# Substitutions in a nanobody against a bacterial protein tyrosine phosphatase

The target was a bacterial protein tyrosine phosphatase: MKNVLVLCTGNSCRSQMAQGYLEHFAKSRANIYSAGIETHGLNKKAVAIMKEDGIDISHHTSNNVDEYKEMDFDFIITVCDHANENCPFIPSKNAVRLHHNFKDPSKVKGSEEEIQEAFRSTRNQIKDWCEKFVNDNL

The starting nanobody, numbered sequentially rather than by an antibody scheme, was: QVQLVESGGGLVQAEGSLRLSCLVSGDTISEALVGWYRQAPGKQREFVARILPSGKTGYADSVRGRFTISKDNSKKTLYLQMGSLQPEDTAVYYCRLIRGRQYWGQGTQVTVSS

The two are predicted to dock like this:
């Protein structure tokens, strides 16, 4: 069983959505973990937009990378540029390290509908990336 | 079905001790990542301690030196020995298991009075 870590700055939105889809697509083929350099808590809009697509992430936690210090990972995925540039050392000598920057929907300003659409757009991009990742690597 | 049931919570005076247990049914814990989290009223659930599949332990800075996580694979039980308890340790404590999927217990209340 493979161990996959998804990193983002705050582990509140993009990495949580990615964790949700990776868990969905990978099933028992992998253990999926997510963490951040900081812990900003689970974003309620991320929970809602994932539920819209039938994925329940309400039980996820916002985790600091230090929690997984000394764990061996097969894959380490950064989902924002800041996490990629500032990723703390994780001694996974054989880990495949991947990066794909997704826009931060929590920074979008506008009407509730515009914000929701930003979350949905980012969600859809993350979903497609995660499905391809699982098909190609797991 | 994998189920996690916490026990051992209760009311204790500051500087006191408690031992929490988490009984896992429906799977083994020897190859899982297992750990304890806690949630105080109005706050987000936070990391307390975990044991990696390798057996290595790790702790949040706020509990390091006061809490000890351990497990008994034959009894499928995860433990948290809590010492030098302070009022800020008051929370519902949850055990977590990761093996294929993430599983949570229902929690056990720990209340530390001054």
């Amino acid at each position: 069983m493979k161990n996959v870590l998804v990193l983002c700055t705050g582990n509140s939105c993009r990495s949580q959505m990615a964790q949700g889809y990776l868990e969905h697509f990978a099933k028992s083929r992998a253990n999926i973990y997510s963490a951040g350099i900081e812990t900003h808590g689970l974003n309620k809009k991320a929970v809602a937009i994932m539920k819209e697509d039938g994925i329940d992430i309400s039980h996820h936690t916002s985790n600091n990378v230090d929690e997984y210090k000394e764990m061996d990972f097969d894959f380490i995925i950064t989902v924002c540029d800041h996490a990629n540039e500032n990723c703390p050392f994780i001694p996974s000598k054989n880990a495949v390290r991947l990066h794909h920057n997704f826009k931060d929907p929590s920074k979008v300003k506008g009407s509730e509908e515009e914000i929701q659409e930003a979350f949905r757009s980012t969600r859809n991009q993350i979903k497609d990336w995660c499905e391809k990742f699982v098909n190609d690597n797991l | 079905q994998v189920q996690l049931v916490e026990s051992g919570g209760g009311l204790v005076q500051a500087e006191g001790s408690l031992r929490l247990s988490c009984l896992v049914s429906g799977d083994t814990i020897s190859e899982a990542l297992v750990g304890w989290y806690r949630q105080a009223p109005g706050k987000q659930r936070e990391f307390v301690a975990r044991i990696l599949p390798s057996g290595k332990t790790g702790y949040a800075d706020s509990v390091r030196g006061r809490f000890t996580i351990s497990k008994d694979n034959s009894k499928k039980t995860l433990y948290l020995q809590m010492g030098s308890l302070q009022p800020e340790d008051t929370a519902v404590y949850y055990c977590r298991l990761i093996r294929g999927r993430q599983y949570w217990g229902q929690g056990t209340q720990v209340t530390v009075s001054s």

Nothing was measured at the bench; all structures and effects on binding were computed.

## R96E

Changing the nanobody's CDR3 residue R96 to glutamate was predicted to destabilize the complex. The arginine had formed a salt bridge with target E67 and a hydrogen bond with target Y68. Glutamate found no lasting partner, plausibly because it was shorter and repelled by E67. The starting design remained the baseline.

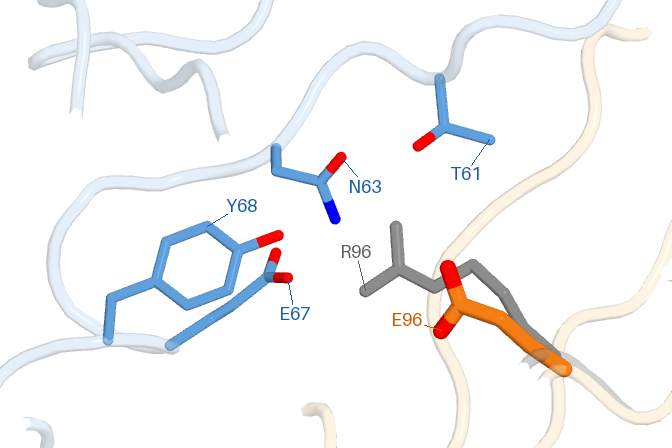
R96E beside target T61, N63, E67 and Y68, with the old side chain gray, the new one orange and target residues blue. These views use one predicted model apiece and draw its polar contacts as dashes; the text counts only contacts that most of the models share.

## G100E

With G100E, also in CDR3, the modelled interface deteriorated. The glycine backbone had hydrogen-bonded to target N31. Glutamate lost that bond and only grazed target E23, K27, S28, A30 and N31, suggesting that a carboxylate was poorly matched to this site.

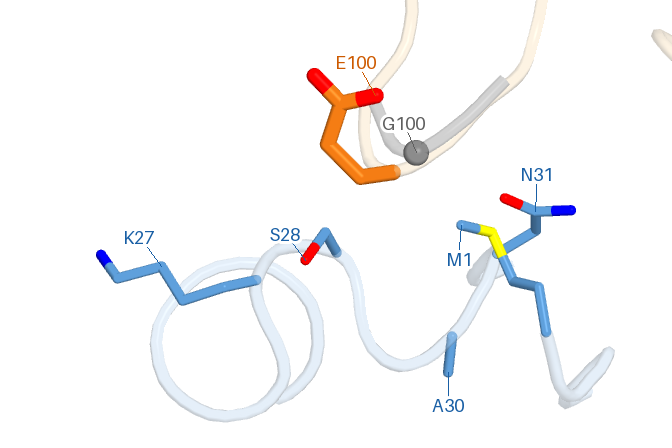
G100E near target K27, S28, A30 and N31.

## Q102K

Lysine in place of CDR3 residue Q102 was predicted to destabilize the complex severely. The glutamine had only brushed target H59 and H60, yet the variant could not be placed reliably on the target. Such light contacts did not explain so large an effect.

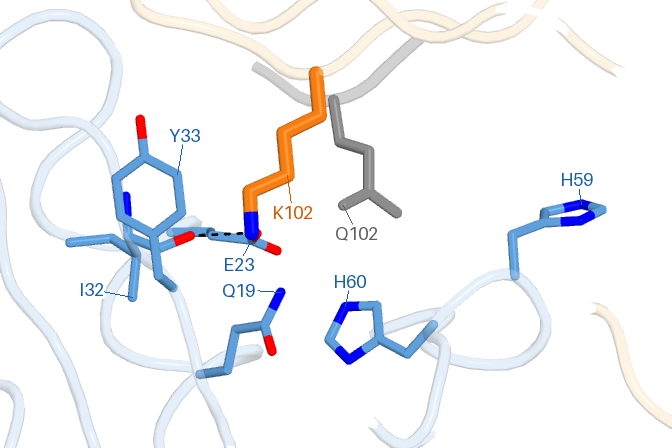
Q102K with target Q19, E23, H59 and H60.

## Q102G

The modelled interface also deteriorated sharply with glycine at position 102. Again, no dependable binding arrangement emerged. Besides removing the side chain near the target histidines, glycine may have made the loop too flexible.

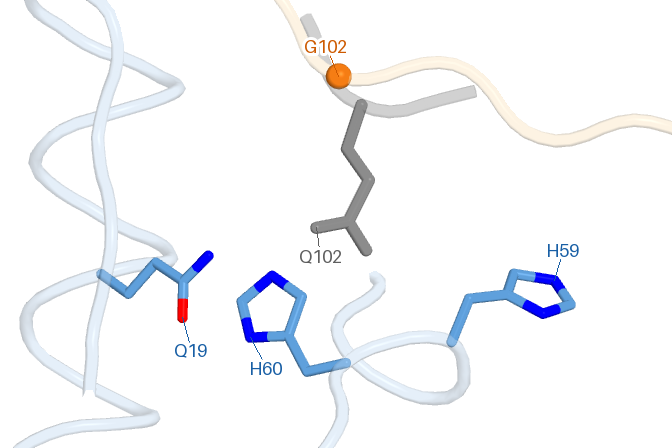
Q102G alongside target Q19, H59 and H60.

## G100N

Asparagine at CDR3 position 100 was predicted to stabilize the complex. It kept the backbone hydrogen bond to target N31, added a backbone-to-backbone bond with target I32 and rested against target K27. Its side chain also hydrogen-bonded to the target backbone at E23, K27 and A30. A short amide can donate hydrogen bonds to backbone carbonyls, which probably explained why it fared better than glycine or glutamate.

Elsewhere, nanobody P53 replaced L33 against target M71, nanobody R101 met target E23, and framework contacts from Y37 to target T61 and from Q44 to target G41 disappeared. The G100N variant became the baseline.

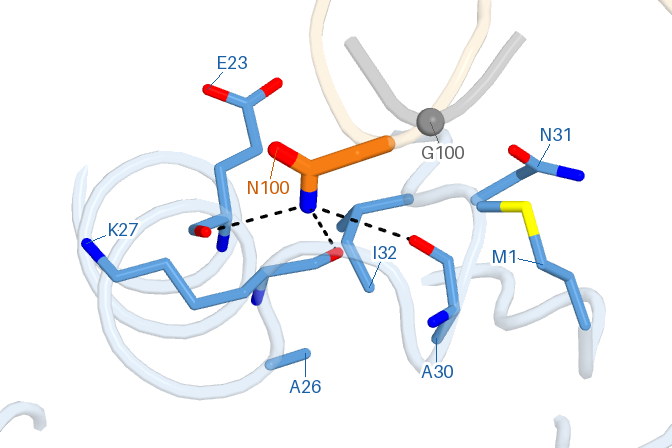
G100N among target E23, K27, A30, N31 and I32.

## N100R

Replacing the new asparagine with arginine made the modelled interface deteriorate greatly. Arginine lay against target M1 and S28 and kept the backbone bond to N31, but the bonds to target E23, K27, A30 and I32 vanished. Although arginine is also a donor, it was probably too long to reach those partners with suitable geometry.

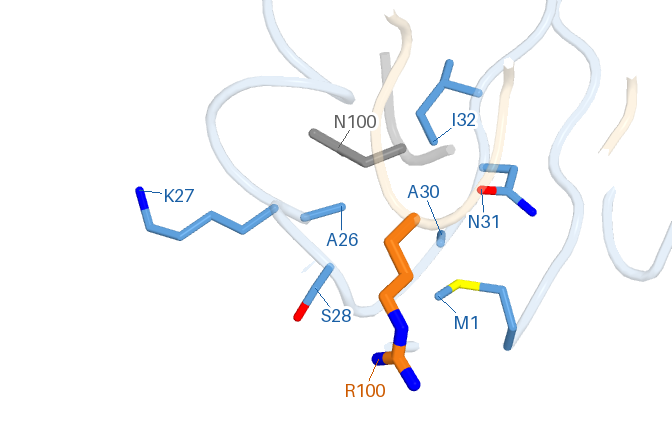
N100R with target M1, K27, S28, N31 and I32.

## R96K

The CDR3 change R96K was predicted to destabilize the complex. In this baseline, R96 hydrogen-bonded to target Y68, whereas lysine merely skimmed target T61, N63 and Y68. Nanobody N100 also lost its side-chain bonds to the target backbone. Positive charge alone seemed insufficient without arginine's reach and flat guanidinium group.

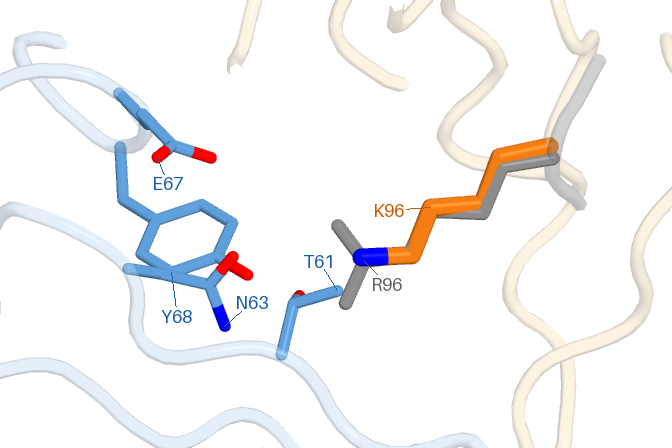
R96K near target T61, N63, E67 and Y68.

## Q102P

The modelled interface improved greatly when CDR3 residue Q102 became proline. Glutamine had rested on target H60 in this baseline; proline lay against both H59 and H60. Nanobody L33 regained target M71, and nanobody R99 and N100 settled against target M1 and E23, respectively, although nanobody W104 stopped packing against H59.

Proline's ring restricts the backbone and offers a compact nonpolar surface. It may therefore have held CDR3 in a suitable shape, as lysine and glycine could not. The baseline now carried G100N and Q102P.

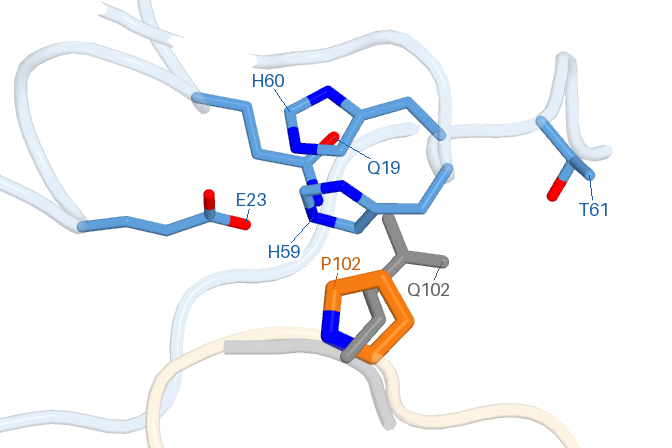
Q102P beside target H59, H60 and T61.

## L52R

In CDR2, L52R was predicted to destabilize the complex strongly. Leucine had nestled against target E70 and M71, while the arginine variant had no well-defined placement. Despite the nearby acidic E70, the site appeared to prefer a compact nonpolar group.

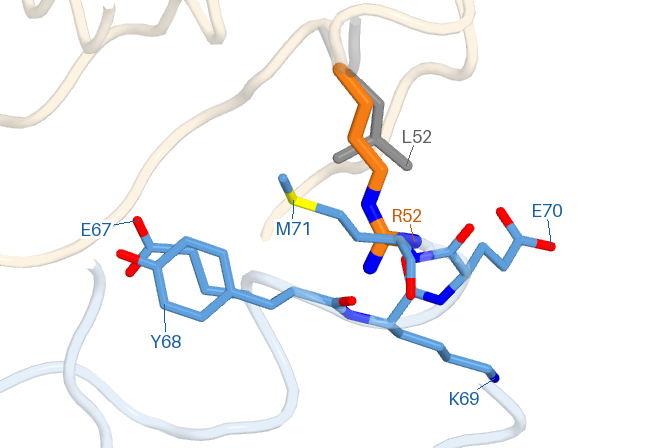
L52R, laid onto the earlier design's pose, near target E67, E70 and M71.

## L52Y

Tyrosine at the same position also caused a large deterioration in the modelled interface. It kept leucine's contacts and hydrogen-bonded to the backbone of target E67, while nanobody R50 and K56 gained salt bridges to target E67 and E70, respectively. However, nanobody L33 lost its packing against target M71, as did nanobody Y37 and F47 against E67. The bulky ring may have disturbed the surrounding fit more than the new polar contacts could repay.

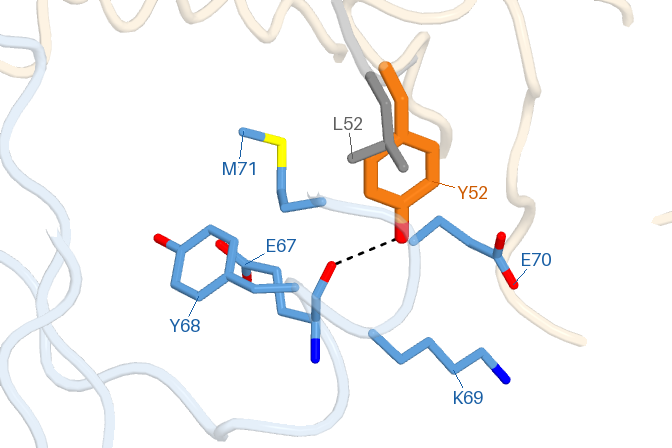
L52Y alongside target residues E67 through M71.

## R96Y

A large destabilization of the complex was predicted for R96Y in CDR3. The baseline arginine had a salt bridge to target E67 and a hydrogen bond to target Y68; with tyrosine, no convincing arrangement was found. As with glutamate and lysine, the likely cost was losing arginine's combination of charge and geometry.

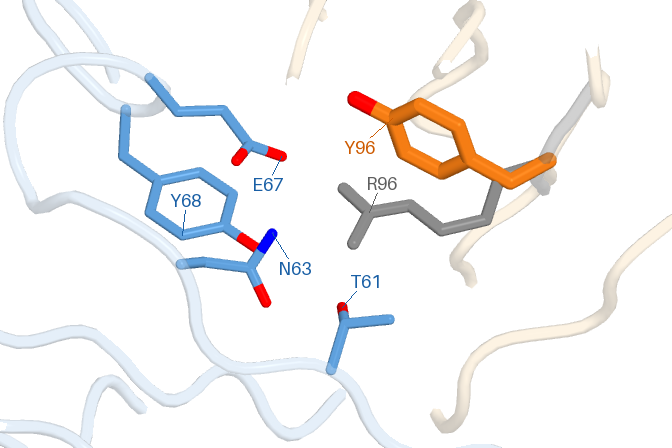
R96Y, superimposed on the earlier design's pose, with target T61, N63, E67 and Y68.

## P102G

When CDR3 residue P102 became glycine, the modelled interface deteriorated severely. The ring that had lain against target H59 and H60 was gone, and the nanobody's placement became uncertain. This agreed with Q102G and with the inference that the loop benefited from restraint.

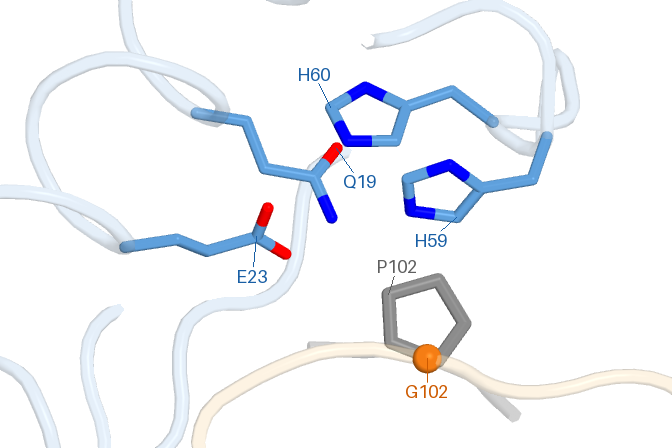
P102G near target Q19, E23, H59 and H60.

## N100Y

The CDR3 variant N100Y was predicted to destabilize the complex. Its backbone still bonded to target N31 and I32, but the ring lay against target M1 and S28, and nanobody R99 lost contact with M1. Asparagine's side-chain bonds to the target backbone were absent, suggesting that extra packing could not replace them.

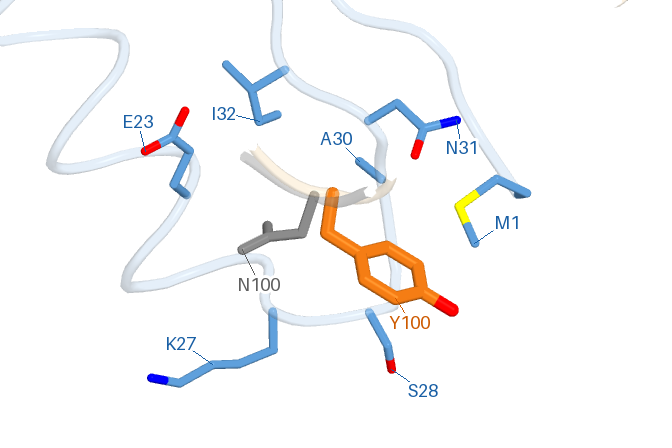
N100Y among target M1, S28, N31 and I32.

## R101F

Phenylalanine in place of CDR3 residue R101 made the modelled interface deteriorate sharply. Arginine had contacted target E23 and H59 and hydrogen-bonded to the latter; phenylalanine retained only packing against H59. Nanobody R96 also lost its bonds to target E67 and Y68, and nanobody R99 left target M1, so the disturbance apparently spread along the loop.

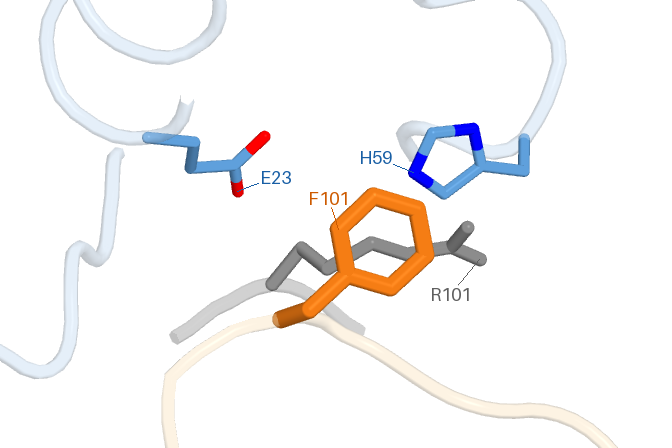
R101F beside target E23 and H59.

## T57S

The CDR2 change T57S left the modelled interface essentially unchanged. Neither residue made a persistent target contact, so the lost methyl group probably mattered little. The baseline kept threonine.

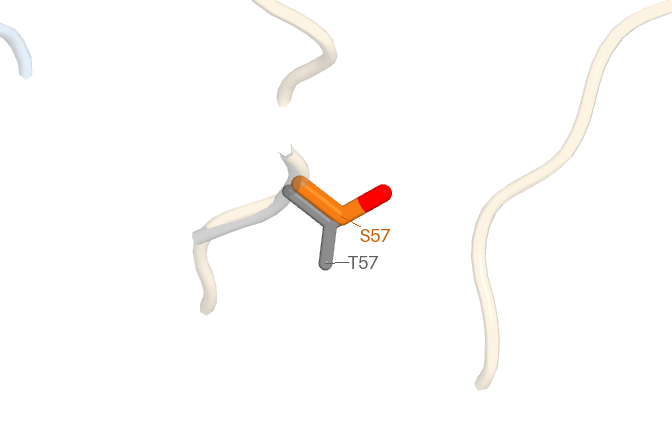
T57S, with no target residue close enough to be drawn.

## I98R

In CDR3, I98R was predicted to destabilize the complex greatly. Arginine preserved isoleucine's contact with target Y33 and added a hydrogen bond to the backbone of target I32. However, nanobody L33 lost target Y33 and M71, and nanobody P53 also lost M71. The long, charged side chain seemed to disrupt a nonpolar cluster.

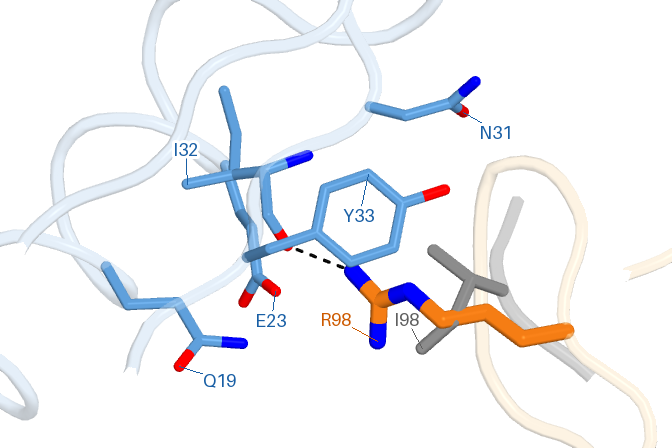
I98R with target N31, I32 and Y33.

## L52V

Valine at CDR2 position 52 was predicted to leave the complex about as stable as before. Like leucine, it sat against target E70 and M71, consistent with a preference for compact aliphatic groups. Nanobody R50 exchanged a bond to the backbone of target K69 for a salt bridge with E70, and nanobody R99 lost target M1. The change was not retained.

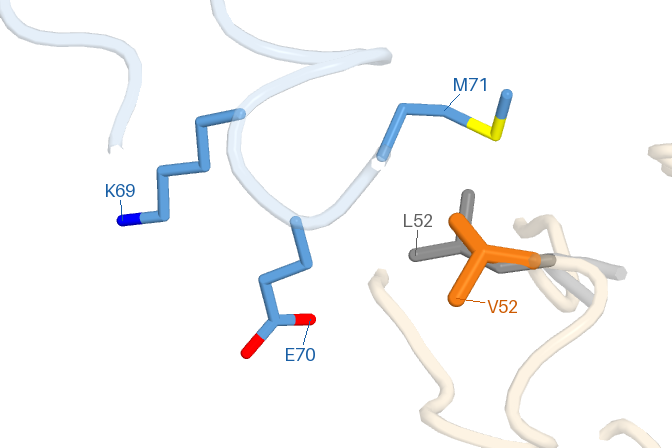
L52V near target K69, E70 and M71.

## G100N with Q102P

The best design carried G100N and Q102P, and its confidently modelled interface was greatly improved over the start: QVQLVESGGGLVQAEGSLRLSCLVSGDTISEALVGWYRQAPGKQREFVARILPSGKTGYADSVRGRFTISKDNSKKTLYLQMGSLQPEDTAVYYCRLIRNRPYWGQGTQVTVSS

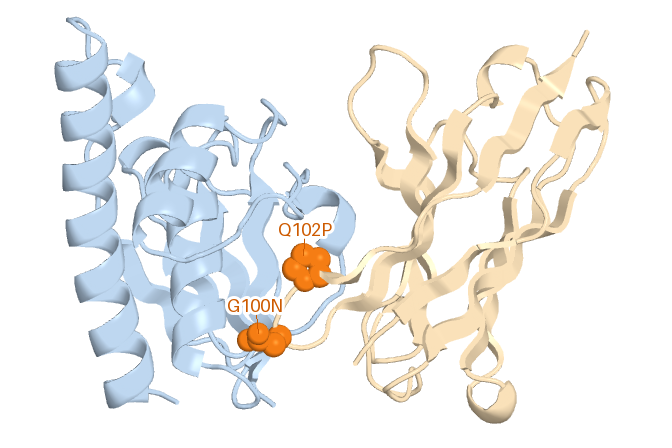
The final complex, with the target pale blue, the nanobody pale orange and the G100N and Q102P side chains as orange spheres.

The predictions favored a binder anchored by CDR3. Its preferred residues were arginine at 96 for target E67 and Y68, asparagine at 100 for the target backbone at E23, K27 and A30, arginine at 101 for target E23 and H59, and proline at 102 against target H59 and H60. They also favored modest nonpolar side chains around target Y33 and M71, supplied by nanobody L33, P53, I98 and either leucine or valine at 52.

The models disfavored glycine or lysine at nanobody position 102, charged or bulky residues at 100, arginine or tyrosine at 52, arginine at 98, phenylalanine at 101 and every replacement tried at 96. New hydrogen bonds or salt bridges brought no predicted benefit when the surrounding nonpolar packing came apart.